The target is a bacterial inner membrane protein.

Target sequence: MGTTARYTVSIARSGLRLRESRIIADLLLQKISDGDWQRKILEENVLQIGNVESIKRIAGLLRYRIEALGESLWLLIRDGDRQQATQTVFAGAVKESPLLGDFMDVVIREQRGLFAPKLENWMWSEYIEVCRGRDPFMPSWGPSTVKRLRSSVFRILSEVGYLKDSRSLMLQNVFIDDQLRHYLREKDEKYALRCLEAME

Starting minibinder sequence: MSDSEEEAFDRQDHKEYQELYAKFEAWLAVKAIFRARGLDDGSGDVLNIPEFQAAQDAAFEVLLPIAQALLGDN

Co-folded model of the target and the binder:
Amino acid sequence: MGTTARYTVSIARSGLRLRESRIIADLLLQKISDGDWQRKILEENVLQIGNVESIKRIAGLLRYRIEALGESLWLLIRDGDRQQATQTVFAGAVKESPLLGDFMDVVIREQRGLFAPKLENWMWSEYIEVCRGRDPFMPSWGPSTVKRLRSSVFRILSEVGYLKDSRSLMLQNVFIDDQLRHYLREKDEKYALRCLEAME
Amino acid sequence: MSDSEEEAFDRQDHKEYQELYAKFEAWLAVKAIFRARGLDDGSGDVLNIPEFQAAQDAAFEVLLPIAQALLGDN
């Protein structure tokens, strides 16, 4: 725990993948065995991902995001409407990726306070330098890795609704689903809730 | 992006995947122990128990070099 990097590149490995996340939530709700998980993911390819190595990397990351949320939130992912399910998967992504979470809590929150109309690419670059100052174990990421991470994060913010689209980068208010807010509070998920509410 | 820079991202992502693999295997091992003790009802709540987290961290330290050997640079 205490000697690993806080900031990772995992957010660029996979976006939210709502369709696949709903399938994973359903498997978790069915309480399938680990052997059945491997069979469904690898042999039956229930996520319908075309490359075996991609299946393992993506499914593992998605399960890691979703399983930690717990059963009440798995129900929101499987059964919720698009907004509710997307926001719930986003909460899991924030918990898994402090790079994403701290961006919400620091940069997005600051822009809301300033009533800024849009994000700028330089804000990402400045944020990465702030992260480097905070995390003594952070790897030295080159410019293309930083750009790839930016593109991945901005696409996710567009999917959830914090950005109108990933080209214009126009910021939008996002009001957190009441049921999701309730369960995050009930589970004492203060960090995740704070991050999600950055543009509320 | 150049091939060299794309390869740098892939190496970092692969290293992080090795860590996730080891964390996932640690989860499975510790969940099996907790399930045998009647402490894992399948809800995901077990992951928030400090004793579980400590056991997972200990298992991770054992499993990480094994995962790195198994997954290699490929």

Every structure, and every gain, loss or neutral effect described here, is computed rather than measured.

## Step 1: Lys31

Owing to glutamine in place of the binder's Lys31, the complex is predicted to weaken. Lys31, in the first helix, forms a salt bridge with target Glu67, despite lying near the like-charged target Arg63. The variant cannot be placed reliably, but losing the only salt bridge to Glu67 is a plausible cause. The starting design remains the parent sequence, on which the next replacements are made.

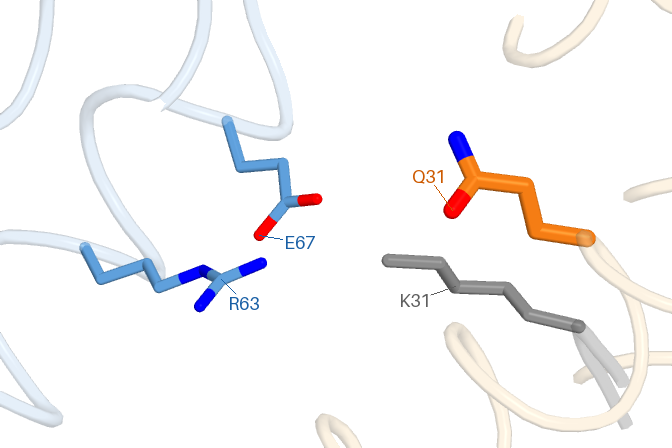
Glutamine (new side chain, orange) in place of binder Lys31 (old, gray), with target Arg63 and Glu67 (blue). The close-ups each come from a single predicted structure, whose polar contacts are dashed; the description keeps to bonds found in a majority of the models.

## Step 2: Glu16, Trp27, Leu28 and Ser43

Valine in place of binder Glu16, isoleucine in place of Trp27, histidine in place of Leu28 and isoleucine in place of Ser43 are together predicted to weaken binding greatly. The original residues span the site, from Glu16's hydrogen bonds with the backbone of target Val9 and Ser10 to Ser43's with target Glu71. No dependable arrangement emerges, and this step cannot apportion the blame. All four are dropped.

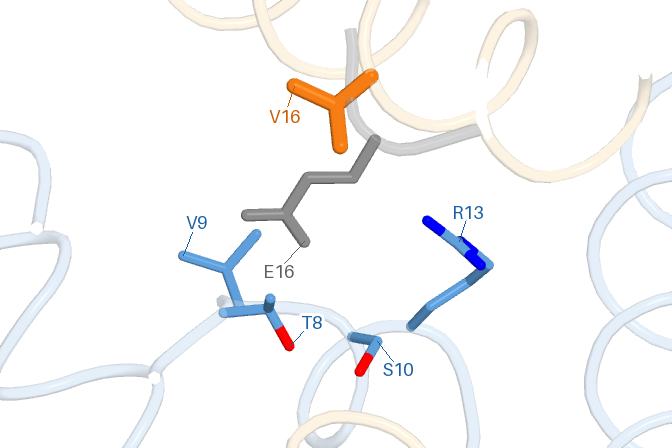
Valine in place of binder Glu16, overlaid on the earlier pose, with target Thr8, Val9, Ser10 and Arg13.

## Step 3: Lys31

The binder takes histidine in place of Lys31. What follows is a large predicted impairment, and the parent sequence stands. The new contacts are uncertain, but histidine, shorter and mostly uncharged, is probably another poor partner for target Glu67.

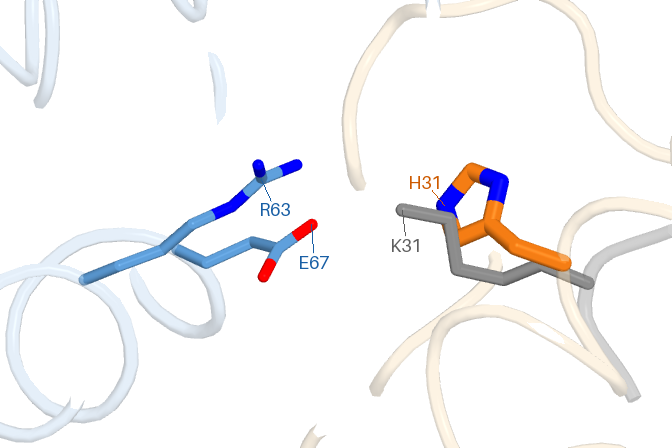
Histidine in place of binder Lys31, with target Arg63 and Glu67.

## Step 4: Phe24

With aspartate in place of binder Phe24, predicted binding goes down sharply. The ring rests against target Arg63, whereas the variant has no trustworthy placement. Aspartate might seem a natural partner for arginine, but stripping water from its charge may cost more than any pairing returns. Phe24 stays.

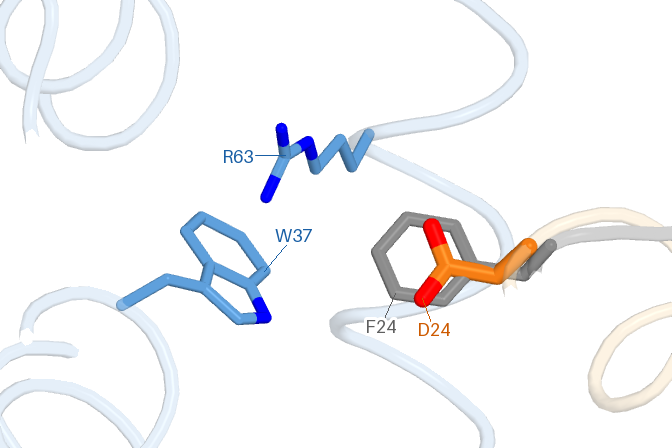
Aspartate in place of binder Phe24, overlaid on the earlier pose, with target Trp37 and Arg63.

## Step 5: Gln12 and Tyr17

For leucine in place of binder Gln12 and tryptophan in place of Tyr17, the computed verdict is beneficial. Both first-helix positions keep their partners: leucine lies against target Val9 and Pro139, tryptophan against target Lys56 and Arg57. Leucine plausibly suits its nonpolar neighbours better, and a broader ring may cover more of those long side chains, though neither effect is isolated. Both enter the parent sequence.

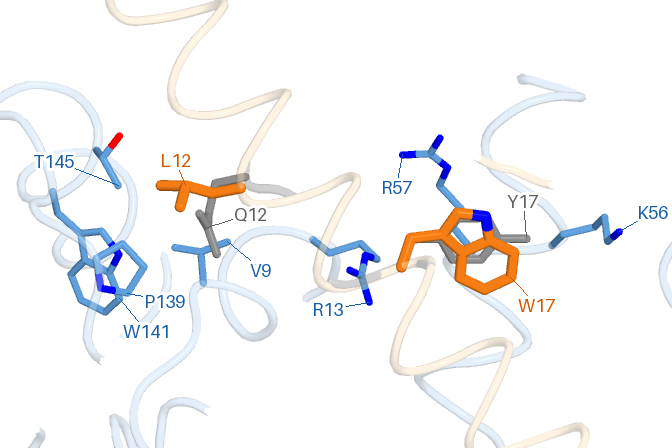
Leucine and tryptophan in place of binder Gln12 and Tyr17, with target Val9, Lys56, Arg57 and Pro139.

## Step 6: Trp27

Owing to arginine in place of binder Trp27, the modelled complex strengthens. Tryptophan lies against target Tyr64 and Glu67. Arginine keeps the tyrosine contact and makes a salt bridge with the glutamate, suggesting that this patch rewards a long side chain with a positive tip. Arg27 is carried forward.

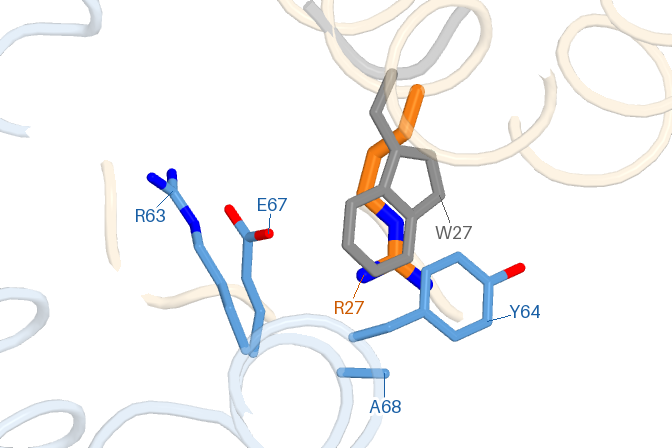
Arginine in place of binder Trp27, with target Tyr64 and Glu67.

## Step 7: Asp13

Proline in place of binder Asp13 is predicted to leave binding about unchanged. Aspartate makes a salt bridge and a backbone hydrogen bond with target Arg13, while proline finds no lasting partner. The binder shifts, losing some packing on target Val9 and Ser144, but its Trp17 reaches target Val9 and Arg13, and its Lys23 hydrogen-bonds to the backbone of target Glu96. These changes may cancel. Asp13 stays.

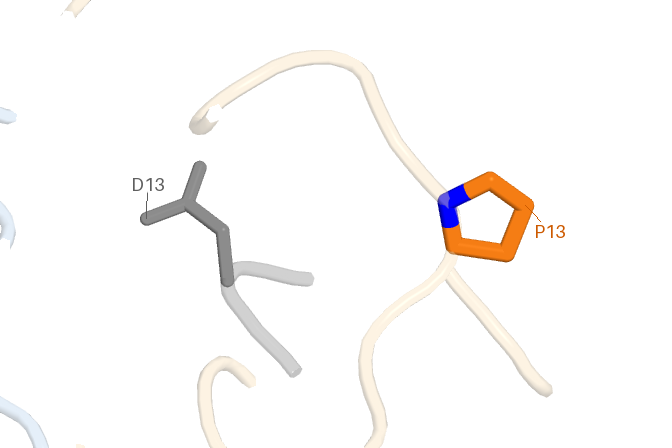
Proline in place of binder Asp13, with the old binder overlaid on the new pose.

## Step 8: Lys23

The binder receives valine in place of Lys23. Severe impairment of predicted binding follows. Lysine reaches from the first helix to lie against target Tyr64. The variant's contacts cannot be read with confidence, but valine is short, uncharged and poorly suited to helices, any of which could matter. It is discarded.

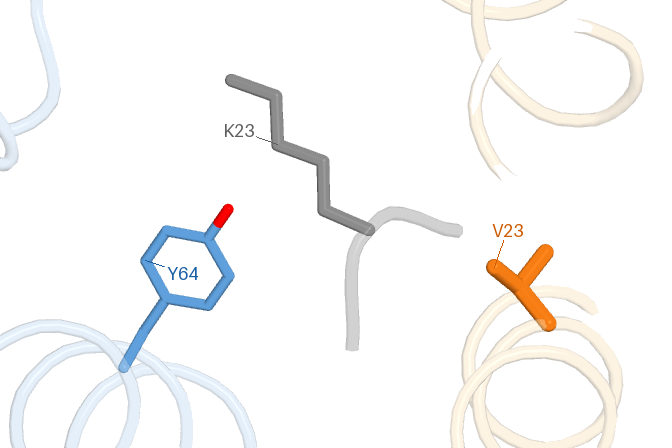
Valine in place of binder Lys23, overlaid on the earlier pose, with target Tyr64.

## Step 9: Lys23

With leucine in place of binder Lys23, predicted binding falls steeply, again without a reliable structure. Leucine favors helices, so helix stability alone is unlikely to explain both results. Lysine's reach or charge probably matters beside target Tyr64, and the parent sequence keeps it.

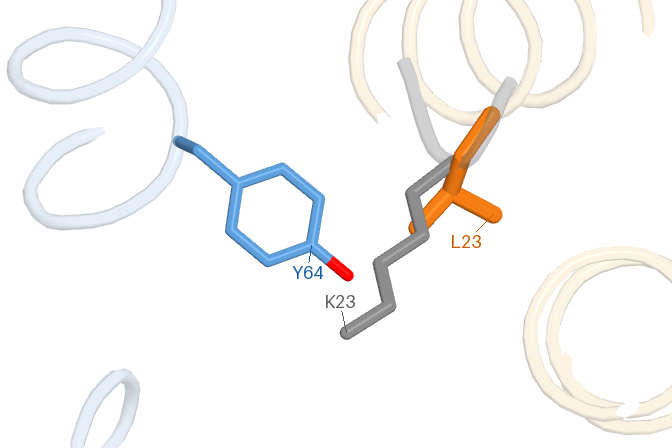
Leucine in place of binder Lys23, overlaid on the earlier pose, with target Tyr64.

## Step 10: Ser43

For isoleucine in place of binder Ser43, the computed verdict is strongly detrimental. This loop serine makes a backbone-to-backbone hydrogen bond with target Glu71. Isoleucine has the same backbone groups, but its branched bulk may disfavor the loop shape that presents them; the variant's structure is too uncertain to tell. Ser43 remains.

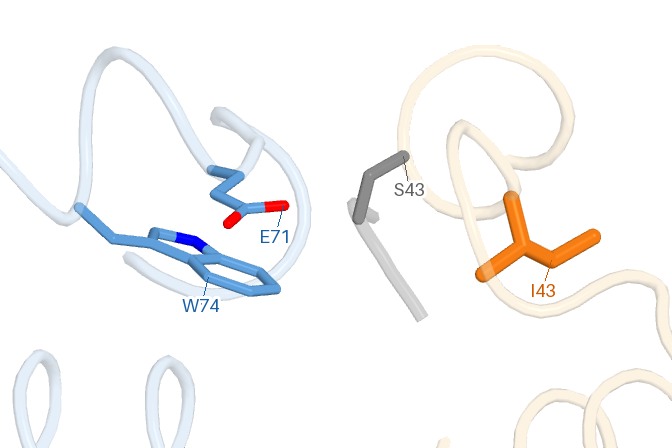
Isoleucine in place of binder Ser43, overlaid on the earlier pose, with target Glu71 and Trp74.

## Step 11: Phe9, Glu16, Leu28 and Glu61

With leucine in place of binder Phe9, glutamine in place of Glu16, isoleucine in place of Leu28 and lysine in place of Glu61, the modelled complex holds about as before. The binder shifts. Leu9 trades target Val9 and Arg148 for Arg13, Gln16 loses the hydrogen bonds to the target backbone, and Ile28 only grazes target Asp34. Perhaps compensating, Lys61 in the second helix hydrogen-bonds to target Thr3, and binder Lys23 pairs with target Glu96. None is kept.

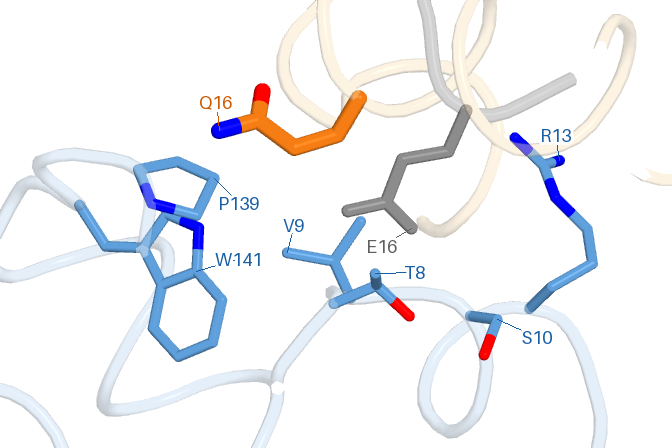
Glutamine in place of binder Glu16, with target Thr8, Val9 and Ser10.

## Step 12: Gly44

Glutamate in place of binder Gly44 is predicted to weaken binding greatly. The loop glycine only brushes the target. Glutamate presses against target Gly70 and Trp74, but the backbone bond between binder Ser43 and target Glu71 disappears. Added contact seems a poor exchange for that loop geometry, and Gly44 stays.

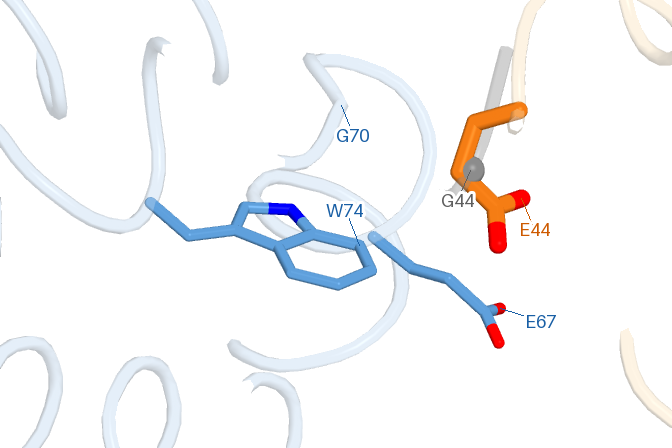
Glutamate in place of binder Gly44, with target Glu67, Gly70 and Trp74.

## Step 13: Leu28

The binder takes lysine in place of Leu28. What follows is enhanced predicted binding. Both side chains touch target Asp34, and binder Glu61 loses its contact with target Met1, so packing does not explain the gain. A positive charge near aspartate may help, although no salt bridge appears. Lys28 joins the parent sequence.

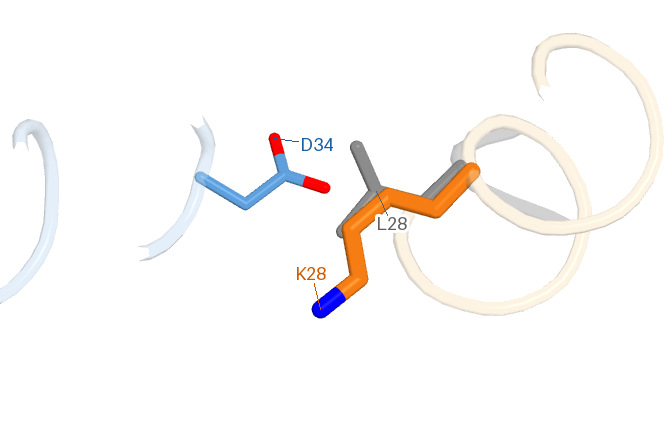
Lysine in place of binder Leu28, with target Asp34.

## Step 14: Asp10, Phe24, Lys31 and Ile49

With glutamate in place of binder Asp10, asparagine in place of both Phe24 and Lys31, and threonine in place of Ile49, predicted binding goes up. Asn24 exchanges packing on target Arg63 for a hydrogen bond to the backbone of target Gly60. Asn31 gives up both the like-charge encounter with target Arg63 and the bridge to target Glu67, perhaps affordable now that binder Arg27 supplies one. Positions 10 and 49 make no persistent contact before or after. All four are kept, with none credited alone.

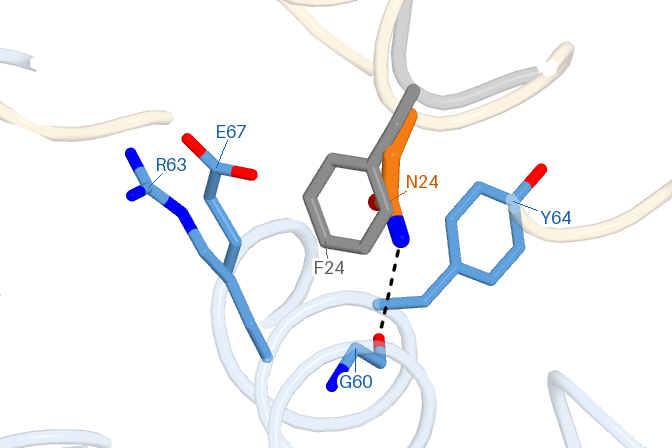
Asparagine in place of binder Phe24, with target Gly60, Arg63, Tyr64 and Glu67.

## Step 15: Met1, Leu20, Lys23 and Gly42

For threonine in place of binder Met1, isoleucine in place of both Leu20 and Lys23, and lysine in place of Gly42, the computed verdict is strongly detrimental. Met1 and Gly42 hardly meet the target, while Leu20 nestles against target Gly60, Leu61 and Tyr64. No credible placement emerges. Earlier steps make the loss of Lys23 a suspect, without clearing the others. The parent sequence stands.

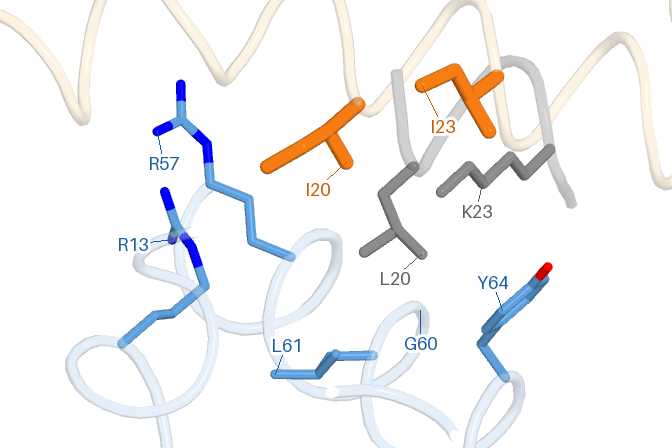
Isoleucine in place of binder Leu20 and Lys23, overlaid on the earlier pose, with target Gly60, Leu61 and Tyr64.

## Step 16: Lys23

With arginine in place of binder Lys23, the complex is expected to hold much as before. Arginine lies against target Tyr64 as lysine does, supporting the idea that a long, positive side chain suits this position. Lysine is retained.

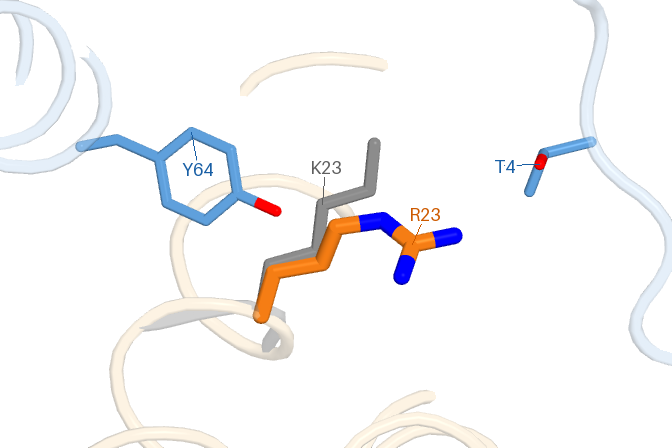
Arginine in place of binder Lys23, with target Thr4 and Tyr64.

## Step 17: Asn24 and Lys28

Glutamine in place of binder Asn24 and glutamate in place of Lys28 are predicted to weaken binding. Gln24 touches target Tyr64 but loses the hydrogen bond to target Gly60, and Glu28 brings a like charge beside target Asp34. Binder Arg27 also loses its bond to the Tyr64 backbone, and binder Phe9 its contact with target Thr145. Either replacement could be responsible, and neither is kept.

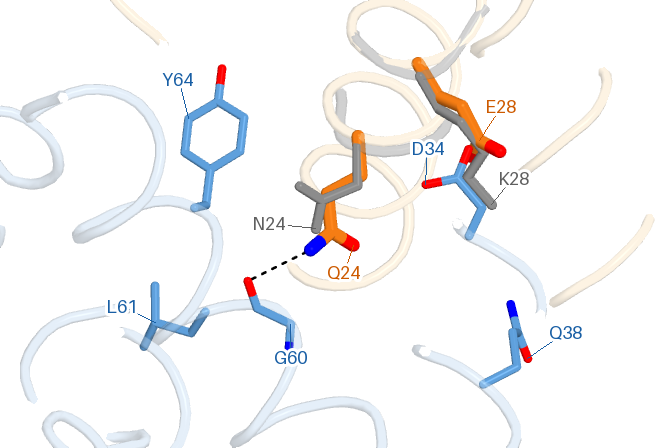
Glutamine and glutamate in place of binder Asn24 and Lys28, with target Asp34, Gly60 and Tyr64.

## What the predictions favor

The best design comes from step 14 and includes the replacements from steps 5, 6 and 13. It is predicted to bind far better than the start, with a confidently modelled interface.

Final sequence: MSDSEEEAFERLDHKEWQELYAKNEARKAVNAIFRARGLDDGSGDVLNTPEFQAAQDAAFEVLLPIAQALLGDN

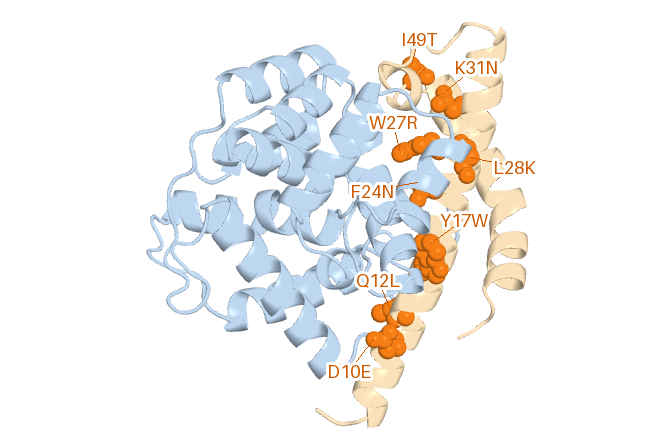
The final complex, with the target pale blue, the binder pale orange and the replaced side chains as orange spheres.

The predictions favor an interface carried mainly by the binder's first helix. Nonpolar side chains provide the packing: Phe9 and Leu12 around target Val9, Trp17 against target Lys56 and Arg57, and Leu20 against target Leu61 and Tyr64. Binder Glu16 and Asn24 hydrogen-bond to the target backbone, and Asp13 pairs with target Arg13 and Arg57, although shifted poses tolerate replacements at positions 9, 13 and 16.

Farther along, long positive side chains are favored: lysine or arginine at 23 beside target Tyr64, arginine at 27 for target Glu67, and lysine at 28 near target Asp34. In the binder's loop, small residues at 43 and 44 appear to preserve the backbone bond to target Glu71.

The predictions argue against bulk at those loop positions, branched nonpolar residues at 23, aspartate at 24, possibly an acid at 28, and leaving target Glu67 without a positive partner.